Nanobody design against an HTH MerR-type domain

The target is an HTH MerR-type domain-containing protein from the Terrabacteria group, and the sequence used may represent just one domain of it. The site lies mostly on helices, together with the loop at the N terminus.

Target sequence: MDKNQPLYVISIAAELVGMHPQTLRLYERIGLIKPRRSERKTRLYSDEDIERLRKIQHLTQDLGVNLAGAEVILGMIGKLDTMRQEMEQEMEQMREEMEEEVRRIKQRFEGESVEEI

Starting nanobody (VHH) sequence: QVQLQESGGGLVQPGGSLRLSCAASGRTDGILFSSWFRQAPGKEREFVAVADGPTGKTFYADSVQGRFTVSRDDAKNTVYLQMNSLKPEDTAVYYCAINRPLSPFRNKTYWGQGTQVTVSS

Computed backbone of the complex, before any changes:
Amino acid sequence: MDKNQPLYVISIAAELVGMHPQTLRLYERIGLIKPRRSERKTRLYSDEDIERLRKIQHLTQDLGVNLAGAEVILGMIGKLDTMRQEMEQEMEQMREEMEEEVRRIKQRFEGESVEEI
Amino acid sequence: QVQLQESGGGLVQPGGSLRLSCAASGRTDGILFSSWFRQAPGKEREFVAVADGPTGKTFYADSVQGRFTVSRDDAKNTVYLQMNSLKPEDTAVYYCAINRPLSPFRNKTYWGQGTQVTVSS
Repeated sequence: MDKNQPLYVISIAAELVGMHPQTLRLYERIGLIKPRRSERKTRLYSDEDIERLRKIQHLTQDLGVNLAGAEVILGMIGKLDTMRQEMEQEMEQMREEMEEEVRRIKQRFEGESVEEI
Repeated sequence: QVQLQESGGGLVQPGGSLRLSCAASGRTDGILFSSWFRQAPGKEREFVAVADGPTGKTFYADSVQGRFTVSRDDAKNTVYLQMNSLKPEDTAVYYCAINRPLSPFRNKTYWGQGTQVTVSS
């Protein structure tokens, strides 16, 4: 659990995203965000919560998407990011394996002297 | 791939001033938040101040409002916390944090190591 993550109370979170605090409470109630609670039950918003709220603001205010559509779009974006990360990890592993193979081939040729022609 | 280095902490008498610096190196473009947190011994880390990257707007905890100012120097990739009218209750380790994109879909928070501020007679 990341207890040292930057956490913001509702008043600061609302200012950072340009929303009224009551809107943030609505979004929690309908499941669009799930802020953490302090030991004193105060809502705490992470950087990830702030970014998610900014995305909801963009989808609803700038693009005219309703809240149900915003939730679906954010879910799809999350799945795409997971797939991209998995592909990047696989590509990096393949690149490292190819570099190791090239290095071994170069060592063999340099050790054998490739001037047989 | 962002590294943060805080400086400017120290010992100061009540009513005094200090300016904390947080120098960022590495991938410093696209910063979304620049913030300061503090942690006193035996207490939870608490919010002090934040600067929004895109708008430059600043927000403060009630306990420091009017006494502390957060600012940025984009040319130096440095965030400052000017602390005036310091009180013994401001004694803590102060941490700088920045949030920036890791990918088109995710952000990451980077933390500095912290700098000690001690306010005592």

Residues are numbered sequentially along each chain, without an antibody numbering scheme. The target offers a largely nonpolar patch at Pro6, Tyr8, Ile12 and Leu16, a charged stretch containing Asp47, Glu48, Glu51, Arg54 and Lys55, and a helical surface around Ile77 and Asp81. The nanobody's framework and CDR2 loop cover the patch, CDR1 and CDR2 reach the charged stretch, and CDR3 extends from there to Asp81.

All structures and outcomes described here are computed predictions, plausible but unconfirmed by experiment. Every replacement is in the binder, and each variant is made from and compared with the working design, meaning the best one so far.

1. Val50Trp + Asn107Arg is predicted to bind worse than the starting design. Binder Val50 in CDR2 originally rests against target Tyr8 and Leu16, while Asn107 in CDR3 hydrogen bonds to target Glu51. The variant cannot be placed reliably, so its contacts are unknown. Tryptophan may be too bulky for the space valine occupies, but either replacement could be responsible. The starting design remains the working design.

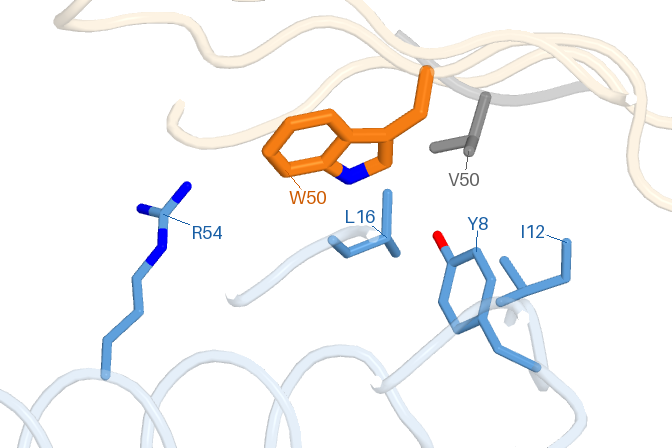
Val50Trp beside target Tyr8, Ile12, Leu16 and Arg54, with the old side chain gray, the new one orange and target residues blue. Only one of the repeated predictions is pictured each time, with dashes for its possible hydrogen bonds; only those that persist from model to model count as bonds in the text.

2. Phe59Leu + Phe105Leu brings a predicted gain. In CDR2, Leu59 keeps the ring's contacts with target Glu15 and Leu16 and adds Ile12, while nearby binder Lys57 gains a hydrogen bond to the target's Glu15 backbone. In CDR3, Leu105 lies against target Lys55 and Ile77, giving up the backbone hydrogen bond to Lys55 and the packing against Asp81. A branched side chain may fit the nonpolar patch more closely than a flat ring, though the replacements are not separated here. Both enter the working design.

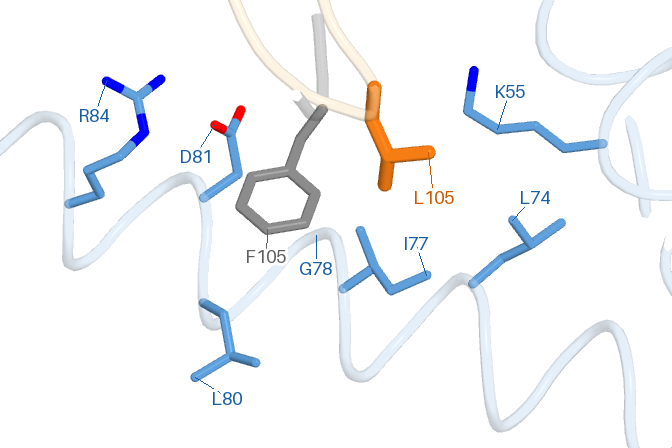
Phe105Leu among target Lys55, Leu74, Ile77 and Asp81.

3. With Ser103Arg + Arg106Gln, predicted binding is essentially unchanged. Binder position 103 in CDR3 trades a hydrogen bond to target Asp81 for a salt bridge and packing against Asp81 and Gln85. Binder position 106 only grazes the target either way, and binder Pro104 loses its backbone hydrogen bond to target Lys55. The gains and losses may cancel, and neither replacement is kept.

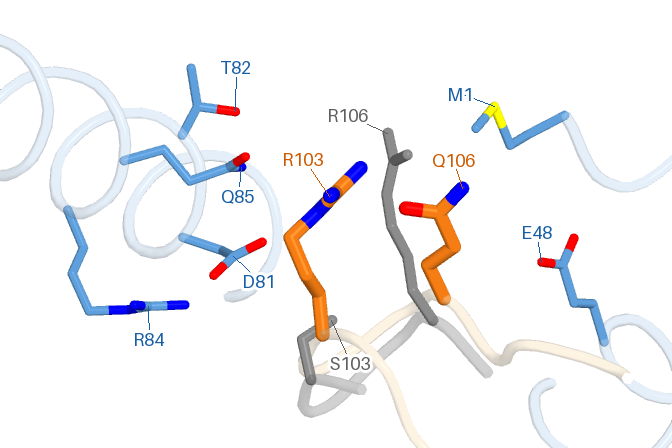
Ser103Arg + Arg106Gln with target Met1, Glu48, Asp81 and Gln85.

4. Leu105Arg ranks far worse. The binder's leucine lies against target Lys55 and Ile77, whereas arginine retains only Ile77. Because this replacement comes alone, the loss belongs to it. A likely reason is that lysine's hydrocarbon stem suits a nonpolar neighbor, while its positive tip disfavors another positive charge. Leucine stays.

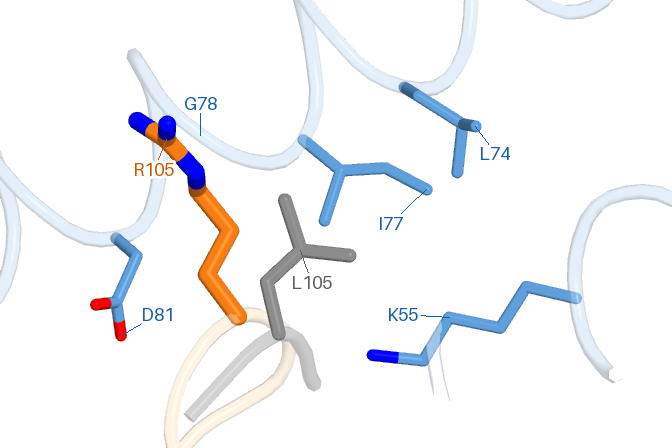
Leu105Arg next to target Lys55, Ile77 and Asp81.

5. Leu59Phe + Arg106Ser is predicted to be harmful. Restoring the CDR2 phenylalanine removes the contact with target Ile12, along with the hydrogen bond from binder Lys57 to the target's Glu15 backbone. Binder position 106 stays at the fringe of the interface. This reverses contact changes seen in variant 2 and suggests that leucine fits position 59 better, although the serine may contribute. The working design is retained.

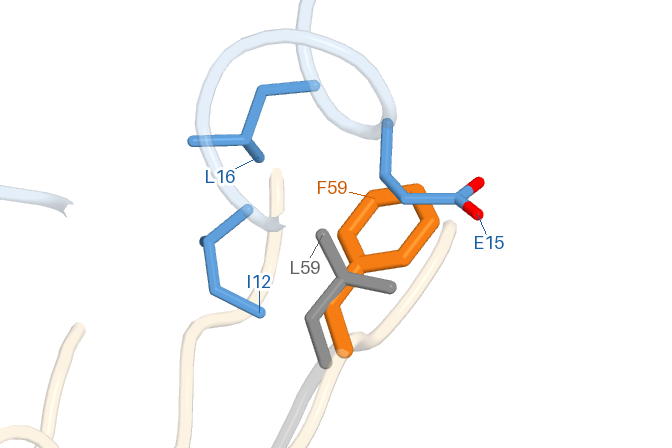
Leu59Phe against target Ile12, Glu15 and Leu16.

6. Val50Phe + Asp52Thr produces a large predicted loss. In the working design, these CDR2 residues supply packing against target Tyr8 and Leu16 and a salt bridge to target Arg54, respectively. No dependable arrangement emerges for the variant. Threonine lacks the charge to pair with arginine, and phenylalanine may crowd the patch, as tryptophan might have done earlier. Neither is carried forward.

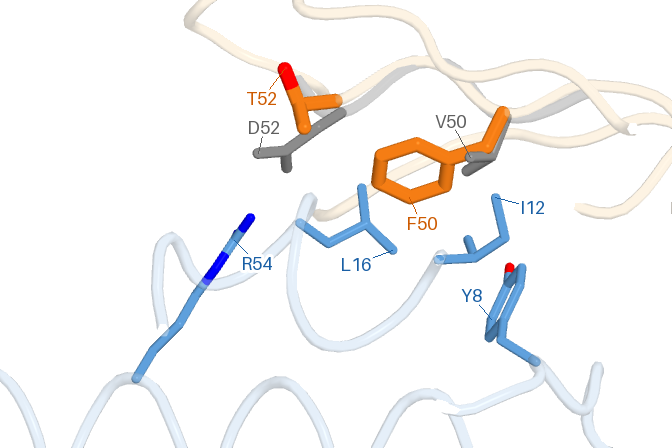
Val50Phe + Asp52Thr laid onto the earlier design's pose, with target Tyr8, Ile12, Leu16 and Arg54.

7. Phe33Leu is predicted to bind better. The CDR1 phenylalanine touches target Leu16 and Ile50 but also the charged Asp47, Glu51 and Arg54. Leucine keeps the nonpolar partners, adds target Tyr8 and withdraws from the charges. Binder Ser35 and Thr109 also regain hydrogen bonds to target Tyr8 and Asp47, respectively. Plausibly, the rigid ring was covering charged groups without offering them polar partners. Leu33 joins the working design.

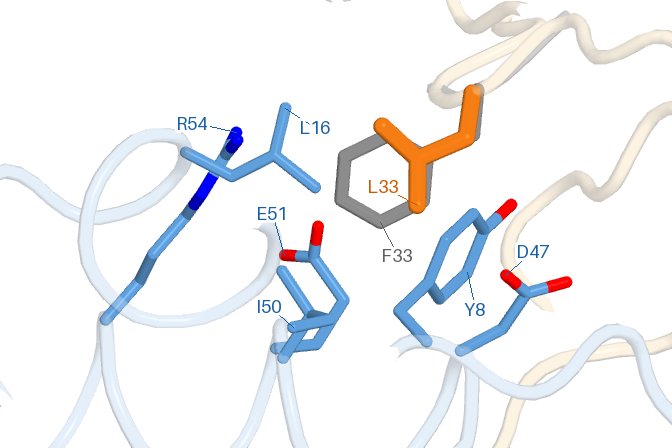
Phe33Leu surrounded by target Tyr8, Leu16, Asp47, Ile50, Glu51 and Arg54.

8. Leu32Ile + Pro104Ser is predicted to be harmless, ranking about the same. In CDR1, isoleucine meets target Glu51 just as leucine does. In CDR3, serine keeps the backbone hydrogen bond to target Lys55 and adds hydrogen bonding to target Asp81, which binder Ser103 and Leu105 also engage further. The extra contacts bring no evident advantage, perhaps because removing proline loosens the loop. The pair is not adopted.

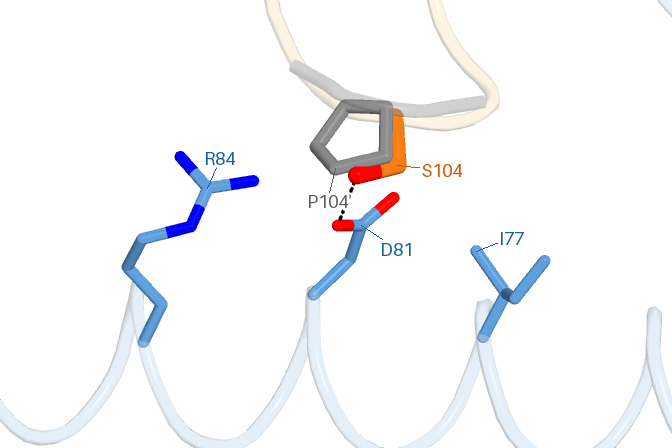
Pro104Ser near target Ile77, Asp81 and Arg84.

9. For Asp52Ile + Ser103Asn, predicted binding is sharply reduced. The original binder residues form a salt bridge to target Arg54 and a hydrogen bond to target Asp81, and the variant's placement is too uncertain to read. Asparagine can still hydrogen bond, but isoleucine cannot pair with a charge, so suspicion falls mainly on binder position 52. The working design stands.

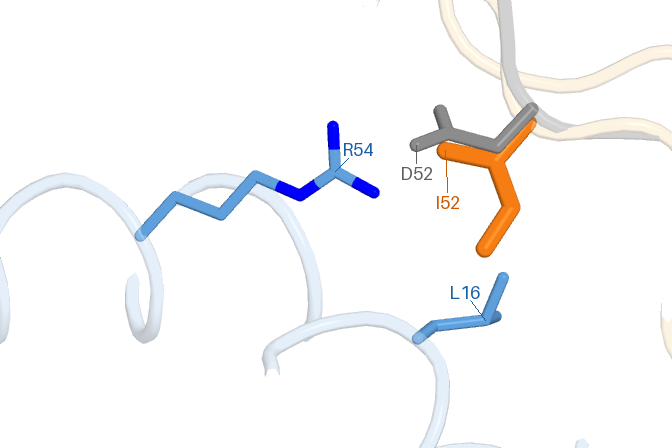
Asp52Ile superimposed on the earlier design's pose, beside target Leu16 and Arg54.

10. Leu33Tyr + Leu59Arg ranks worse. Binder Tyr33 keeps leucine's packing and adds a hydrogen bond to target Asp47. Binder Arg59 forms a salt bridge with target Glu15 but leaves Leu16, and binder Lys57 swaps its bond to the Glu15 backbone for a salt bridge. The new polar contacts may not repay the lost nonpolar packing or the return of a ring to CDR1. Both leucines stay.

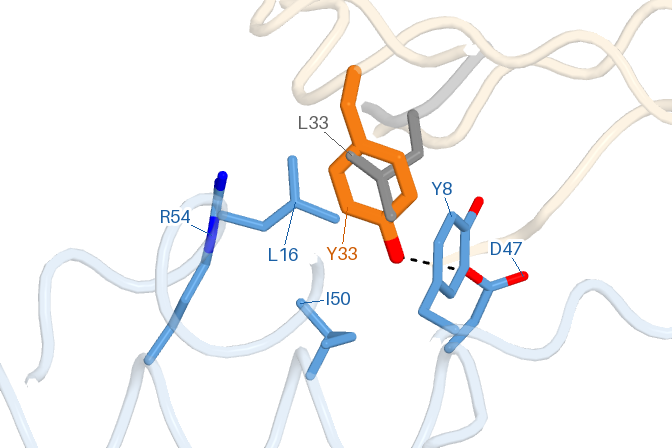
Leu33Tyr with target Tyr8, Leu16, Asp47 and Ile50.

11. Leu33Arg + Asn99Ser is predicted to be helpful. Binder Arg33 gives up target Tyr8 and Leu16 but still lies along Ile50, forms salt bridges with Asp47 and Glu51, and hydrogen bonds to the Asp47 backbone. In CDR3, Ser99 replaces packing against target Asp47 with a hydrogen bond. Binder Asn107 gains one there too, while binder Ser35 and Thr109 lose theirs. Arginine's flexible stem and charged tip appear to suit this mixed surface despite nearby target Arg54, though serine may share the credit. Both are carried forward.

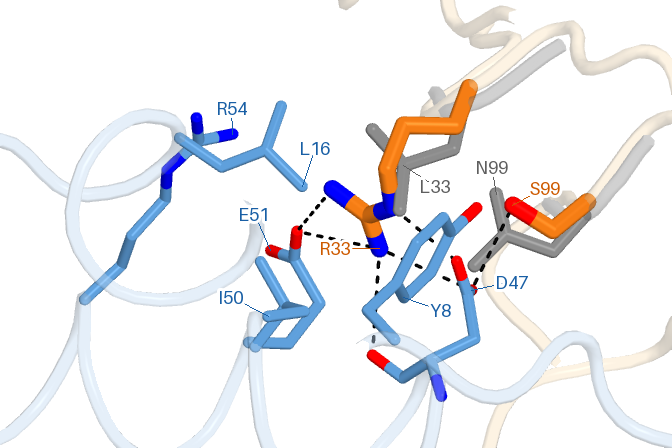
Leu33Arg + Asn99Ser facing target Asp47, Ile50, Glu51 and Arg54.

12. Asp52Pro + Ser103Lys gives a predicted loss. Proline in CDR2 still touches target Leu16 but forfeits the salt bridge to Arg54. Lysine in CDR3 exchanges the hydrogen bond to target Asp81 for packing and a salt bridge to target Glu88, while approaching the target's positive Arg84. Binder Lys57 also loses its hydrogen bond. The broken charge pair and the new repulsion could both matter, and the variant is set aside.

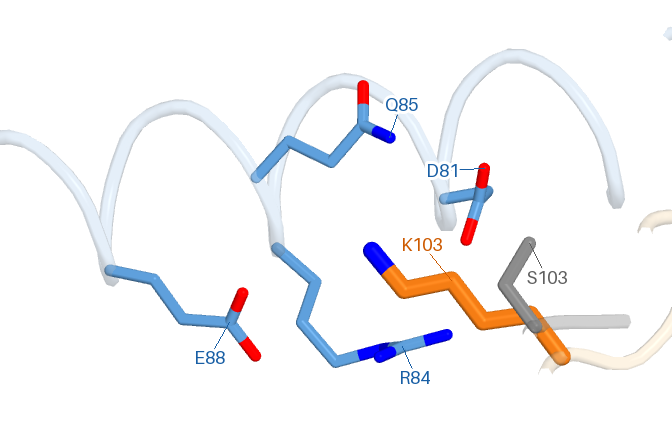
Ser103Lys alongside target Asp81, Arg84, Gln85 and Glu88.

13. Gly30Asn + Leu105Phe leaves predicted binding about the same. Position 30 in CDR1 has no lasting contact in either form. Binder Phe105 keeps target Lys55 and Ile77 and extends to Leu74 and Gly78 without apparent benefit. This spot seems to accept either hydrophobic side chain, which points further toward Phe59Leu as the useful part of variant 2. The working design does not change.

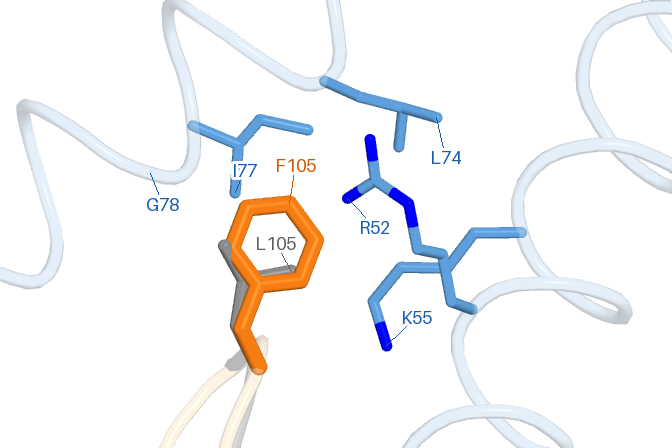
Leu105Phe amid target Lys55, Leu74, Ile77 and Gly78.

14. Leu32Val + Arg33Gly is predicted to bind far worse. Neither shortened CDR1 residue holds a steady contact: valine falls away from target Glu51, and glycine loses arginine's interactions with target Asp47, Ile50 and Glu51. Binder Asn107 also stops hydrogen bonding to target Asp47. New packing by binder Pro54 and Arg106 apparently cannot make up for dismantling this network. Neither replacement is kept.

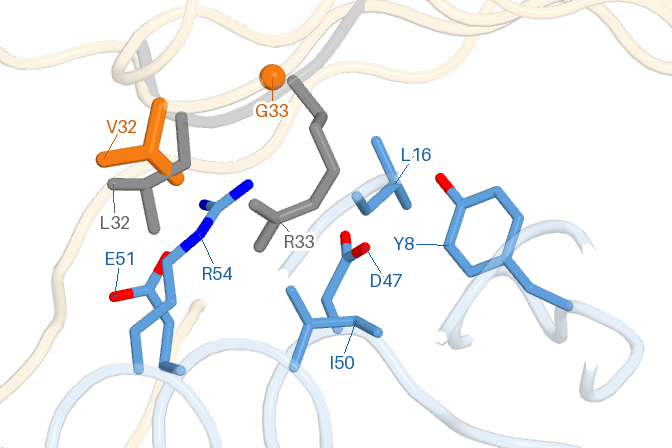
Leu32Val + Arg33Gly opposite target Asp47, Ile50 and Glu51.

15. Ser99Asp + Arg106Trp is predicted to be very harmful. Binder Asp99 puts a negative charge beside target Asp47, where serine offers a hydrogen bond, and binder Asn107 loses its bond to that side chain. Binder Arg106, which by now forms a salt bridge with target Glu48, gives way to a ring that merely rests against it. Both CDR3 replacements probably worsen the match to this acidic surface, and both are dropped.

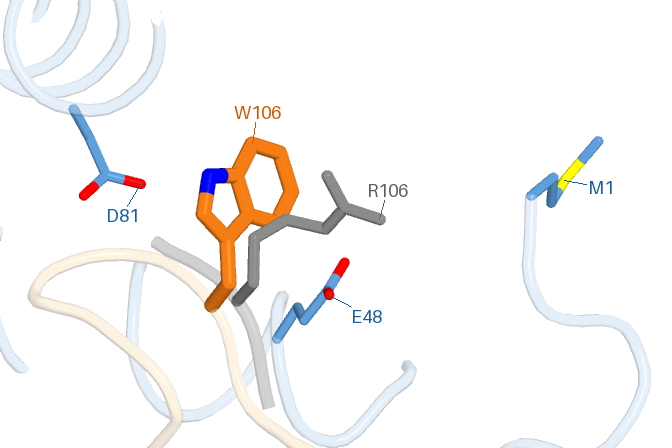
Arg106Trp near target Met1, Glu48 and Asp81.

16. With Arg33Tyr + Asp52Glu, predicted binding is reduced. Binder Tyr33 hydrogen bonds to target Glu51 and Arg54 but cannot reproduce arginine's salt bridges. Binder Glu52 preserves the pairing with target Arg54 while losing Leu16, and binder Asn107 again loses its bond to the target's Asp47 side chain. The missing positive charge is a likely cause, although the longer acid may also fit less well. The working design is kept.

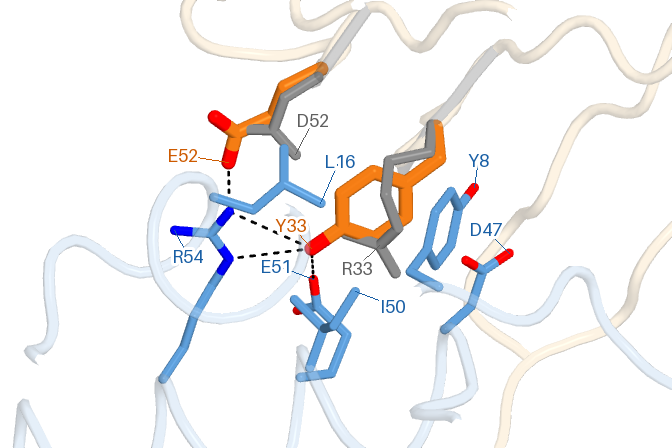
Arg33Tyr + Asp52Glu with target Leu16, Asp47, Glu51 and Arg54.

17. Arg33Asp + Asn107Asp ranks far worse. In the working design, binder Arg33 pairs with target Asp47 and Glu51, and binder Asn107 hydrogen bonds to target Asp47 and Glu48. The variant yields no trustworthy model of the complex. Repulsion is a reasonable inference, since both replacements would direct negative charge at an already acidic stretch. Neither is adopted.

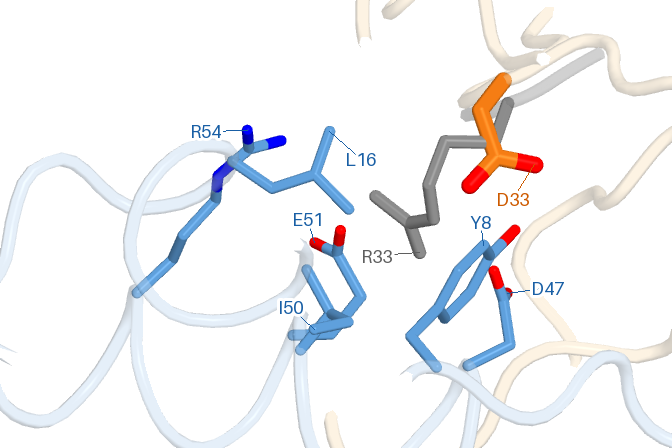
Arg33Asp overlaid on the earlier design's pose, with target Asp47, Ile50, Glu51 and Arg54.

The best design overall is variant 11, which differs from the start by Phe33Arg + Phe59Leu + Asn99Ser + Phe105Leu. It ranks far better than the starting nanobody, and its interface is predicted with confidence.

Final sequence: QVQLQESGGGLVQPGGSLRLSCAASGRTDGILRSSWFRQAPGKEREFVAVADGPTGKTLYADSVQGRFTVSRDDAKNTVYLQMNSLKPEDTAVYYCAISRPLSPLRNKTYWGQGTQVTVSS

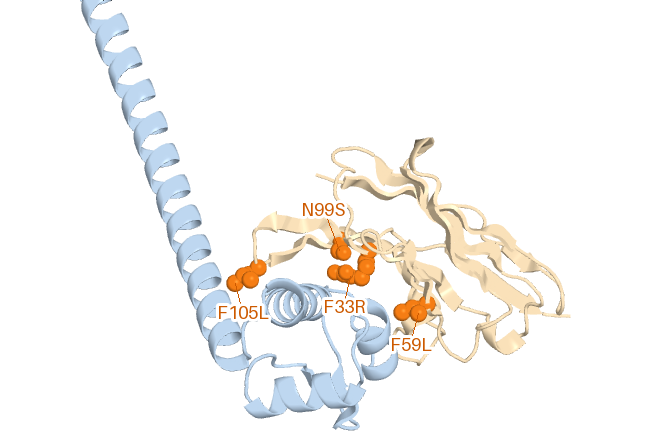
The whole final complex, with the target pale blue, the binder pale orange and side chains that differ from the start as orange spheres.

The predictions favor a binder that meets target Asp47, Glu48 and Glu51 with positive charges and hydrogen bond donors, here binder Arg33, Ser99, Arg106 and Asn107. Beside them, binder Asp52 supplies the negative partner for target Arg54, and every variant that replaces it ranks worse. On the nonpolar patch, modest aliphatic side chains are preferred at binder positions 50 and 59, namely valine and leucine. Framework Phe37, Phe47 and Trp111 also cover this region, although they are never varied. Against target Lys55 and Ile77, binder position 105 accepts leucine or phenylalanine.

In the binder, the predictions argue against acids at 99 and 107, a ring, glycine or acid at 33, large aromatics at 50, loss of the charge at 52, and arginine at 105. Extra contacts around target Asp81 bring no predicted gain. Most of these preferences are inferred from paired replacements; only the advantage of leucine over phenylalanine at 33 and over arginine at 105 is seen in isolation.